# A nanobody against an actinomycete response regulator

## The starting design

The starting design was a 123-residue nanobody (VHH) modelled against a two-component system response regulator from Actinomycetes.

Target sequence: MDDSRHEVRRAGRTVELSPTEYRLLNYLLSHQGHVLSRAQILEAVWQYDFGGDTVVVERFISNLRRKIDQGHAPLLHTVRGVGYTLREQAHK

Starting nanobody: QVQLVESGGGLAQAGGSLRLSCAASGRSINSYAMAWFRQPPGKEREFVAAGKWSLGLTYYADSVKGRFTISRDNAKNTVYLQMNSLKPEDTAVYYCAADLRFSALRTEKYAYWGQGTQVTVSS

A model of the two together, with the target as the first chain:
Amino acid sequence: MDDSRHEVRRAGRTVELSPTEYRLLNYLLSHQGHVLSRAQILEAVWQYDFGGDTVVVERFISNLRRKIDQGHAPLLHTVRGVGYTLREQAHK
Amino acid sequence: QVQLVESGGGLAQAGGSLRLSCAASGRSINSYAMAWFRQPPGKEREFVAAGKWSLGLTYYADSVKGRFTISRDNAKNTVYLQMNSLKPEDTAVYYCAADLRFSALRTEKYAYWGQGTQVTVSS
Repeated sequence: MDDSRHEVRRAGRTVELSPTEYRLLNYLLSHQGHVLSRAQILEAVWQYDFGGDTVVVERFISNLRRKIDQGHAPLLHTVRGVGYTLREQAHK
Repeated sequence: QVQLVESGGGLAQAGGSLRLSCAASGRSINSYAMAWFRQPPGKEREFVAAGKWSLGLTYYADSVKGRFTISRDNAKNTVYLQMNSLKPEDTAVYYCAADLRFSALRTEKYAYWGQGTQVTVSS
């Protein structure tokens, strides 16, 4: 079982993540470079706890982006109309 | 194929420090998630720390946070584990591991392993 929370750091600095934010980050990392739909993320991270309401995904993506990417080259990217991906910094 | 060789283990007193090295050959470590695991006497191998520097992300087990630091030297193709404030509970064989995916922090997910280096912390 991999839901034990380890300390996460971005560029050497500790990032305080909620349990759900931690699971979200790990799901995105396990699919690094792939675009994941809101529905895929909802199913994987929330396990249908809220009956398929994808709005919660947007909220947690926003929180995670603020905690991981603020002040750094972005890792978390929105693909408009499709979903989200975690990948190495876009150049330019 | 990447090959990993650990060094720097040995005997330390409680409160002391050691630095482990994991020299990689065959491939650049920049593409890999690099991790340290340890196996205490009579116990299963457990996660210690990991890094994927291309993403700027590092992870630490709760038992070592604030005491251990994972780092790398790209020029030497080497990963380090700086272990400070050592405790007898840190006694274990320490293993370096590598995988192209950073999908999980579990032993069975890492494709490449070193031979291990013994760390013994006496009180």

Each effect described here rests on a model's assessment of the interface, so structures and outcomes alike were computed, not measured. Residues are numbered sequentially along each chain, not by an antibody scheme.

The binder's CDR2 and adjoining framework ran along a target strand and the loop after it. Binder Tyr60, Thr58 and Gly56 made backbone hydrogen bonds to target Glu7, Arg9 and Ala11, respectively. Between them, binder Leu57 and Tyr59 reached toward a target helix, while Leu55 lay against target Leu75 and Leu86. CDR3 met the helix through Phe102 and Ser103, and binder Leu105 and Phe47 both touched target His6.

Every mutant was a set of binder edits made on the running best and compared with it.

## CDR2 and the target's strand and helix

The first mutant was Leu57→Gln/Thr58→Ser/Ser103→Asp. Leu57 had rested on target Arg10, Leu29 and Leu75, Thr58 had paired with the Arg9 backbone, and Ser103 had touched Ser30. Following these edits, the binder was predicted to bind far more weakly, and the starting design remained the running best. The model could not place the mutant reliably. Putting a polar amide between two target leucines was a plausible cause, though the three edits could not be separated.

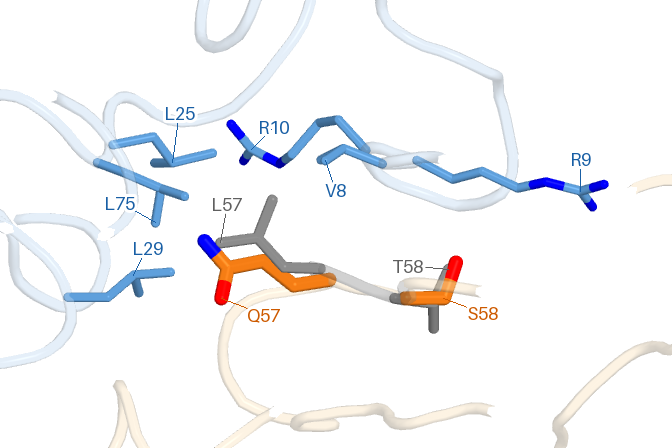
Leu57→Gln/Thr58→Ser laid onto the earlier pose near target Arg9, Arg10, Leu29 and Leu75, with old side chains gray, new ones orange and target residues blue. The close-ups each come from a single predicted structure, whose polar contacts are dashed; the discussion ignores those that don't recur across predictions.

In Gly56→Asn/Tyr59→Leu/Phe102→Gln, the glycine had been bonded to target Ala11 and the phenylalanine had lain on Leu29. The tyrosine had covered target Val8, Tyr22 and Leu29 and hydrogen-bonded to Asn26. The predicted effect on affinity was detrimental. Asn56 kept the backbone bond and added packing on Ala11, but Leu59 reached only Val8 and Tyr22, and Gln102 found no stable partner. Losing both rings from target Leu29, along with the Asn26 bond, probably accounted for the decline.

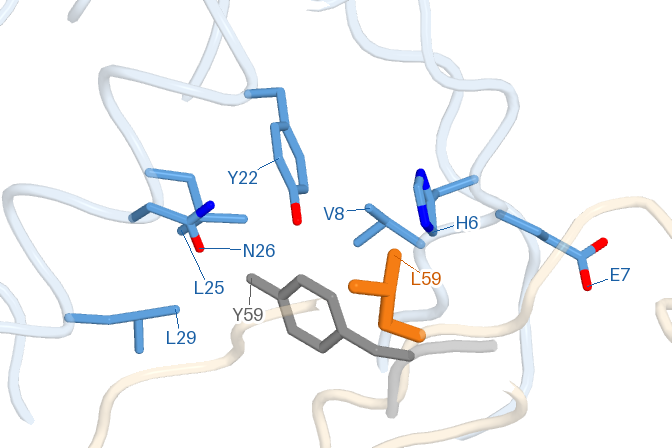
Tyr59→Leu with target Val8, Tyr22, Asn26 and Leu29.

Leu55→Phe/Leu57→Gln changed both CDR2 leucines. Leu55 had sat among target Gln32, Leu75, Leu86 and Glu88, sharing Leu75 with Leu57. The pair was a large predicted loss for binding. No dependable pose emerged. Gln57 had now appeared in two poor mutants, which cast suspicion on it without clearing Phe55.

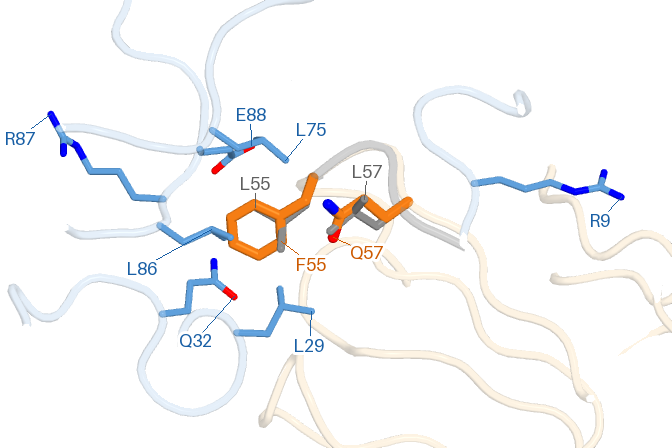
Leu55→Phe/Leu57→Gln laid onto the earlier pose near target Leu29, Leu75 and Leu86.

Gly56→Asp/Tyr59→Lys put charges in place of the glycine beside target Ala11 and the ring over Val8, Tyr22 and Leu29. The expected consequence was greatly weakened binding. The complex was too uncertain to read contacts from, but a charged, flexible lysine seemed a poor substitute for a ring on a mostly nonpolar surface.

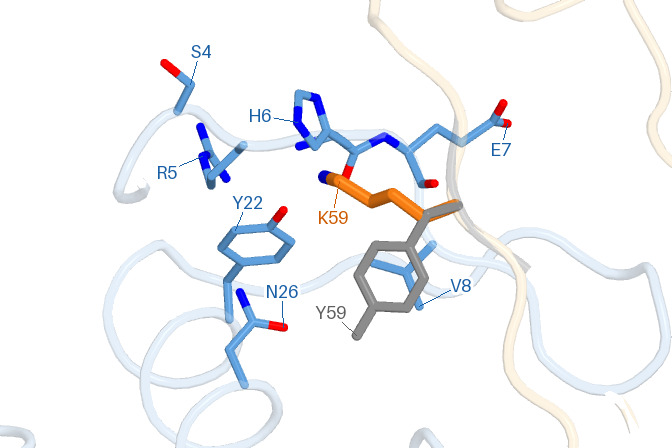
Tyr59→Lys laid onto the earlier pose near target Val8, Tyr22 and Asn26.

Gly56→Ala/Phe102→Trp enlarged the residues facing target Ala11 and Leu29. Modelled with the target, this mutant seemed about the same as a binder, and it was not carried forward. Ala56 retained the backbone bond and touched Ala11, Trp102 stayed on Leu29, and binder Tyr59 gained packing against target Asn26. Position 56 apparently did not need glycine, and position 102 could hold a larger ring.

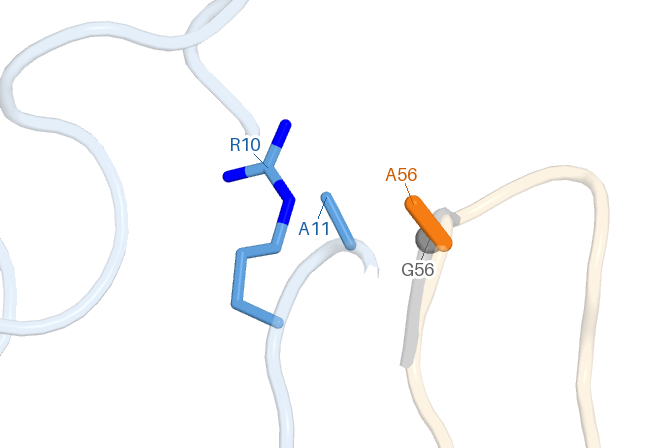
Gly56→Ala with target Arg10 and Ala11.

## The surface around target Leu29 and Leu75

Leu55→Asn/Leu57→Met replaced the two leucines that met at target Leu75. After this change, the binder was predicted to hold the target much more weakly. It had no trustworthy placement. Methionine is still hydrophobic, but the shorter, polar asparagine may have left target Leu75 and Leu86 poorly covered.

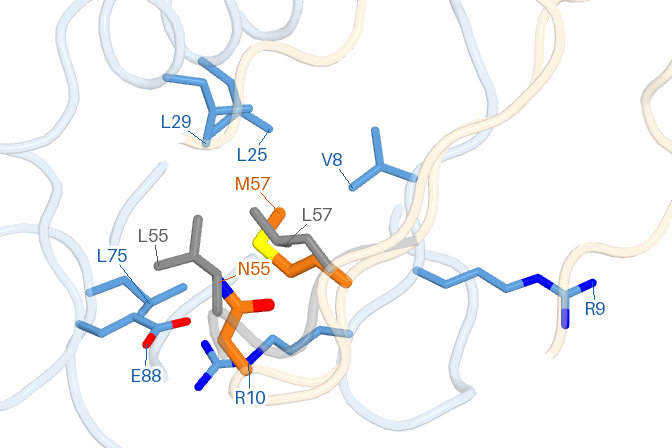
Leu55→Asn/Leu57→Met near target Arg10, Leu29, Leu75 and Glu88.

Ser54→Lys/Leu57→Asp altered a serine that had only grazed target Glu88 and the leucine lying on Arg10, Leu29 and Leu75. The computed effect on affinity was strongly detrimental, and the model did not settle on a pose. Although each new charge had an opposite charge nearby, burying aspartate against two leucines would probably cost more than any pairing could repay.

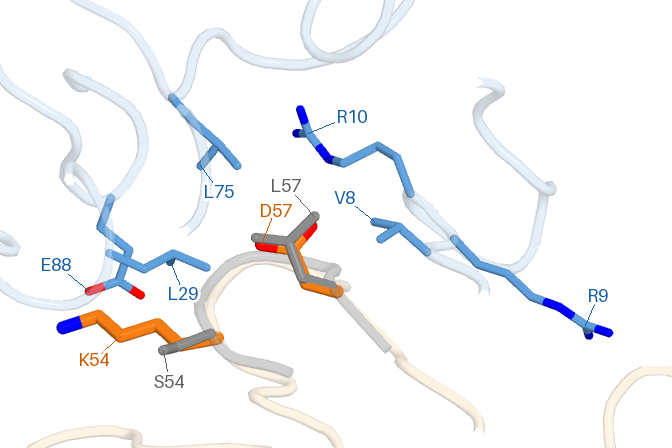
Ser54→Lys/Leu57→Asp laid onto the earlier pose near target Arg10, Leu29, Leu75 and Glu88.

Leu55→Asn/Gly56→Leu/Leu57→Tyr rewrote the stretch that had spanned target Leu86, Ala11 and Leu29. It was modelled as a heavy loss for binding, with no convincing complex. Reduced nonpolar contact at 55 and crowding at 56 or 57 were all possible explanations.

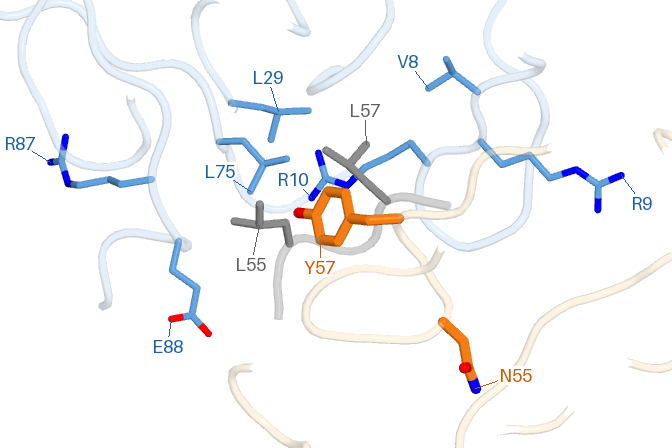
Leu55→Asn/Leu57→Tyr laid onto the earlier pose near target Arg10, Leu29, Leu75 and Glu88.

Tyr59→Ala/Phe102→Tyr changed both rings that had touched target Leu29, the first of which also reached Val8, Tyr22 and Asn26. The predicted consequence was much weaker binding. The binder's position became uncertain. Alanine removed nearly all of a well-connected side chain, making it the likelier culprit, though the added hydroxyl at 102 was not tested alone.

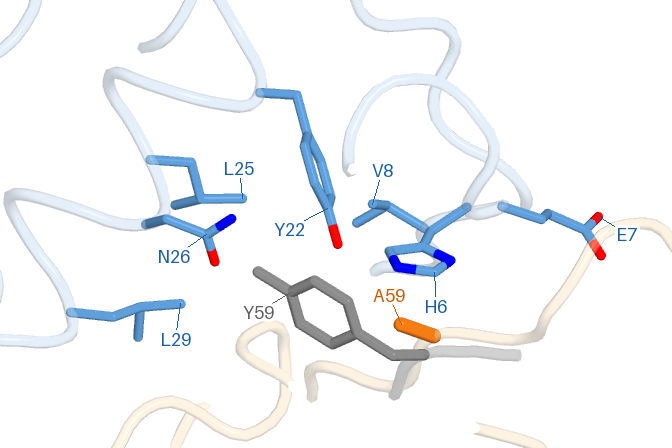
Tyr59→Ala with target Val8, Tyr22, Asn26 and Leu29.

Leu57→Tyr/Phe102→Tyr/Ser103→Arg enlarged two residues that had lain on target Leu29 and one that had met Ser30. In the model, this mutant appeared to be a far weaker binder. No reliable pose was found. Three bulkier, more polar side chains may have been too much to fit against the helix.

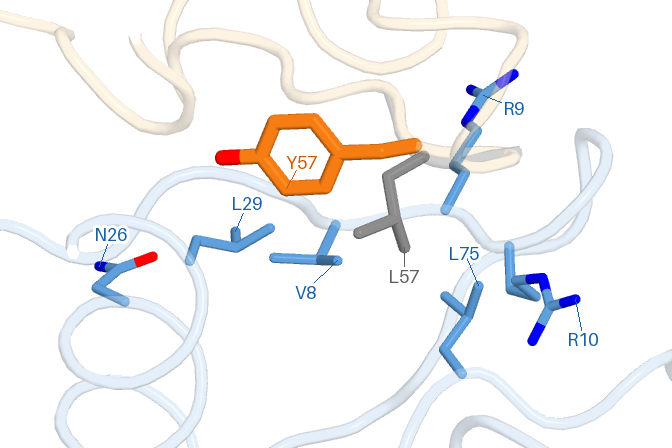
Leu57→Tyr laid onto the earlier pose near target Arg10, Leu29 and Leu75.

Leu55→Trp/Leu57→Met placed other hydrophobic residues at the two positions covering target Leu29, Leu75 and Leu86. Following these edits, the binder was expected to bind more weakly. Trp55 kept the leucine's partners, added target Leu29 and Arg87, and hydrogen-bonded to Glu88 and, through a backbone contact, Arg10. However, Met57 lost Leu29, and binder Tyr59 lost target Tyr22. The large ring may have gained its contacts at the expense of its neighbours' fit.

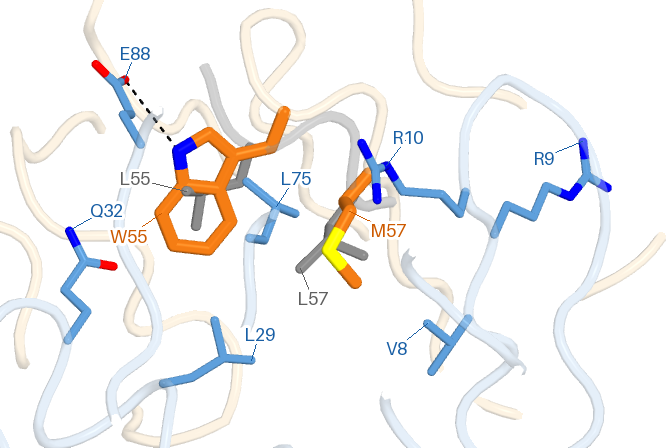
Leu55→Trp/Leu57→Met with target Arg10, Leu29, Gln32, Leu75 and Glu88.

Leu55→Ile/Ser103→Glu swapped the leucine on target Leu75 and Leu86 for its isomer and put an acid where serine had touched Ser30. The modelled effect on affinity was severely detrimental, so the starting design was still the running best. With no firm pose, the cause stayed open. Isoleucine's branching near the backbone might not have fitted, or position 103 might not have accepted a charge.

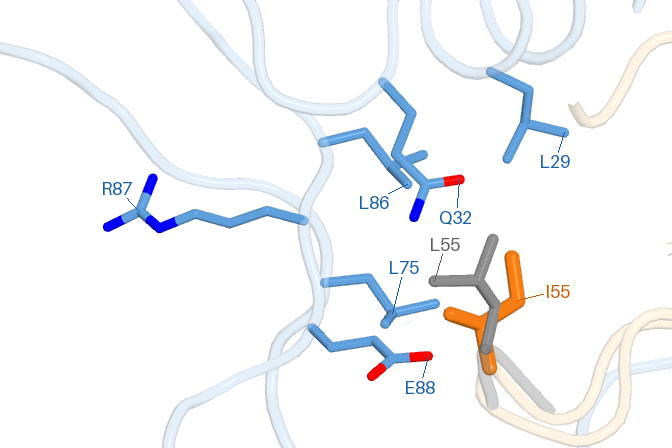
Leu55→Ile with target Gln32, Leu75, Leu86 and Glu88.

## The polar rim at target His6, Arg10 and Glu88

Gly56→Glu/Leu105→Asp introduced acids where glycine had paired with target Ala11 and leucine had leaned on His6. This was a predicted gain for binding, and the mutant became the running best. Glu56 kept the backbone bond, packed on Ala11 and formed a salt bridge with target Arg10. Asp105 stayed against His6 and added a hydrogen bond to it. Both edits apparently supplied partners for polar target side chains while sparing the hydrophobic centre, and either could have driven the gain.

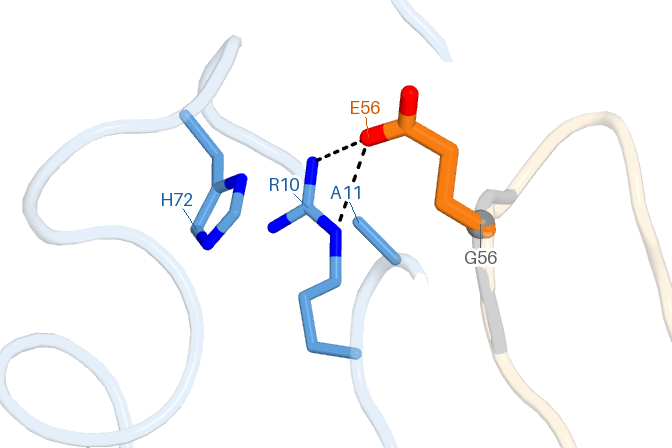
Gly56→Glu with target Arg10, Ala11 and His72.

Thr58→Lys/Asp105→Glu changed the threonine bonded to the target Arg9 backbone and lengthened the acid bonded to His6. The computed consequence was sharply weakened binding, and neither edit was kept. Lys58 preserved the backbone bond, while Glu105 touched His6 without hydrogen-bonding to it. That lost bond and a new positive charge near Arg9 may both have contributed, although the contacts changed little for so large a drop.

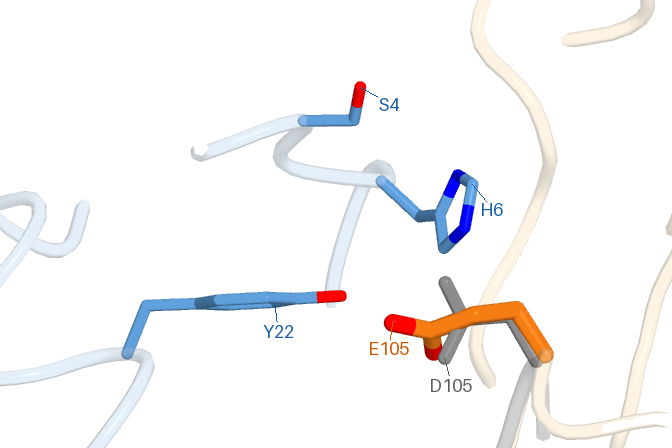
Asp105→Glu with target Ser4, His6 and Tyr22.

Next came Lys52→Ser/Ser54→Arg/Thr58→Gln. In the running best, Lys52 had brushed target Gln32, Ser54 had hydrogen-bonded to Glu88, and Thr58 had paired with Arg9. Modelled in complex, the mutant looked like a stronger binder, and it took over as the running best. Ser52 made no lasting contact, but Arg54 packed against Glu88 and formed a salt bridge with it. Gln58 kept the backbone pairing, lay along Arg9 and hydrogen-bonded to the target Gly12 backbone. Binder Tyr59 also gained target His6 and Leu25. Charge pairing and a longer, neutral side chain at 58 plausibly helped, though no edit was isolated.

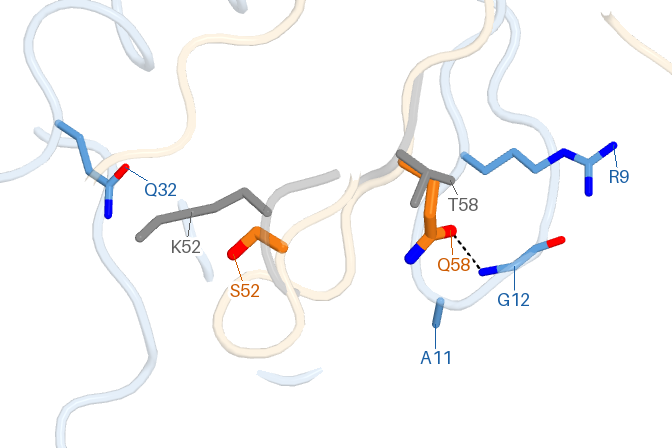
Lys52→Ser/Thr58→Gln with target Arg9, Gly12 and Gln32.

## Positions in and around the binding loops

Met34→Ile/Thr107→Ser changed one residue in CDR1 and one in CDR3, neither of which had been in steady contact with the target. Following these edits, the binder was predicted to bind more strongly, and both were carried into the running best. The new residues also stayed clear of the target, so the contacts did not explain the gain.

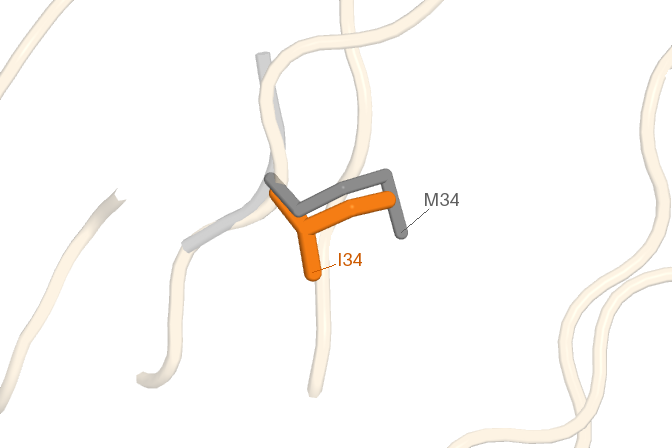
Met34→Ile, with no target residue close enough to be drawn.

In Leu55→Arg/Arg106→Pro, the leucine had packed on target Leu75, Leu86 and Glu88 and made a backbone hydrogen bond to Arg10, while the arginine had just skimmed Ser30. The expected effect on affinity was strongly detrimental, and the running best was unchanged. The mutant could not be placed with confidence. Arginine may have brought charge onto the nonpolar patch, and proline may have distorted CDR3.

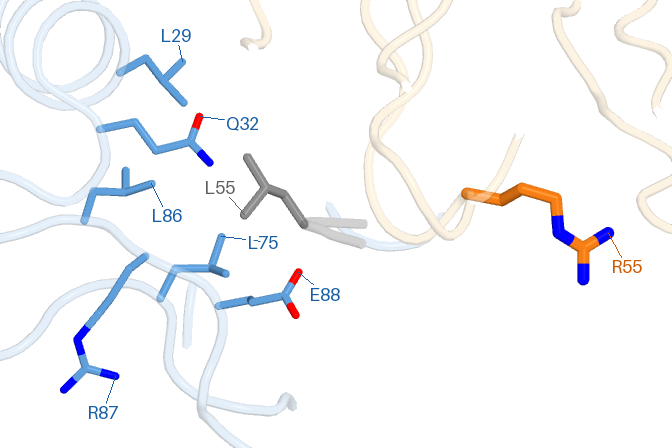
Leu55→Arg laid onto the earlier pose near target Leu75, Leu86 and Glu88.

## What the target wants

The best design overall carried Met34→Ile/Lys52→Ser/Ser54→Arg/Gly56→Glu/Thr58→Gln/Leu105→Asp/Thr107→Ser. Its interface was modelled with confidence, and its predicted binding was far better than that of the starting design.

Final nanobody: QVQLVESGGGLAQAGGSLRLSCAASGRSINSYAIAWFRQPPGKEREFVAAGSWRLELQYYADSVKGRFTISRDNAKNTVYLQMNSLKPEDTAVYYCAADLRFSADRSEKYAYWGQGTQVTVSS

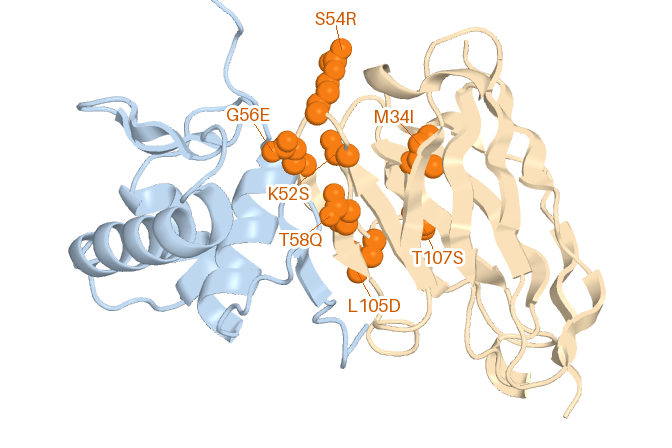
The whole final complex, with the target pale blue, the binder pale orange and side chains that differ from the start as orange spheres.

The predictions favored a CDR2 that paired its backbone with target Glu7, Arg9 and Ala11 and kept three central side chains. Binder Leu55 covered target Leu75 and Leu86, Leu57 lay on Arg10 and Leu75, and Tyr59 spanned Val8 and the helix while bonding to Asn26. Every mutant that changed one of these three was predicted to bind more weakly, though always with other edits present. Binder position 102 suited a largely nonpolar ring on target Leu29, either phenylalanine or apparently tryptophan.

Around that centre, the predictions favored matched polar groups on the binder: Glu56 for target Arg10, Asp105 for His6 and Gln58 for Arg9 and the Gly12 backbone. Binder Arg54 lay against target Glu88, although its salt bridge did not persist in the final model.

The predictions argued against polar or bulky replacements for the two leucines and against removing the ring at 59. Charges at 103, lysine at 58 and glutamate at 105 appeared only in poor mutants, so they also merit caution, although none was tested alone.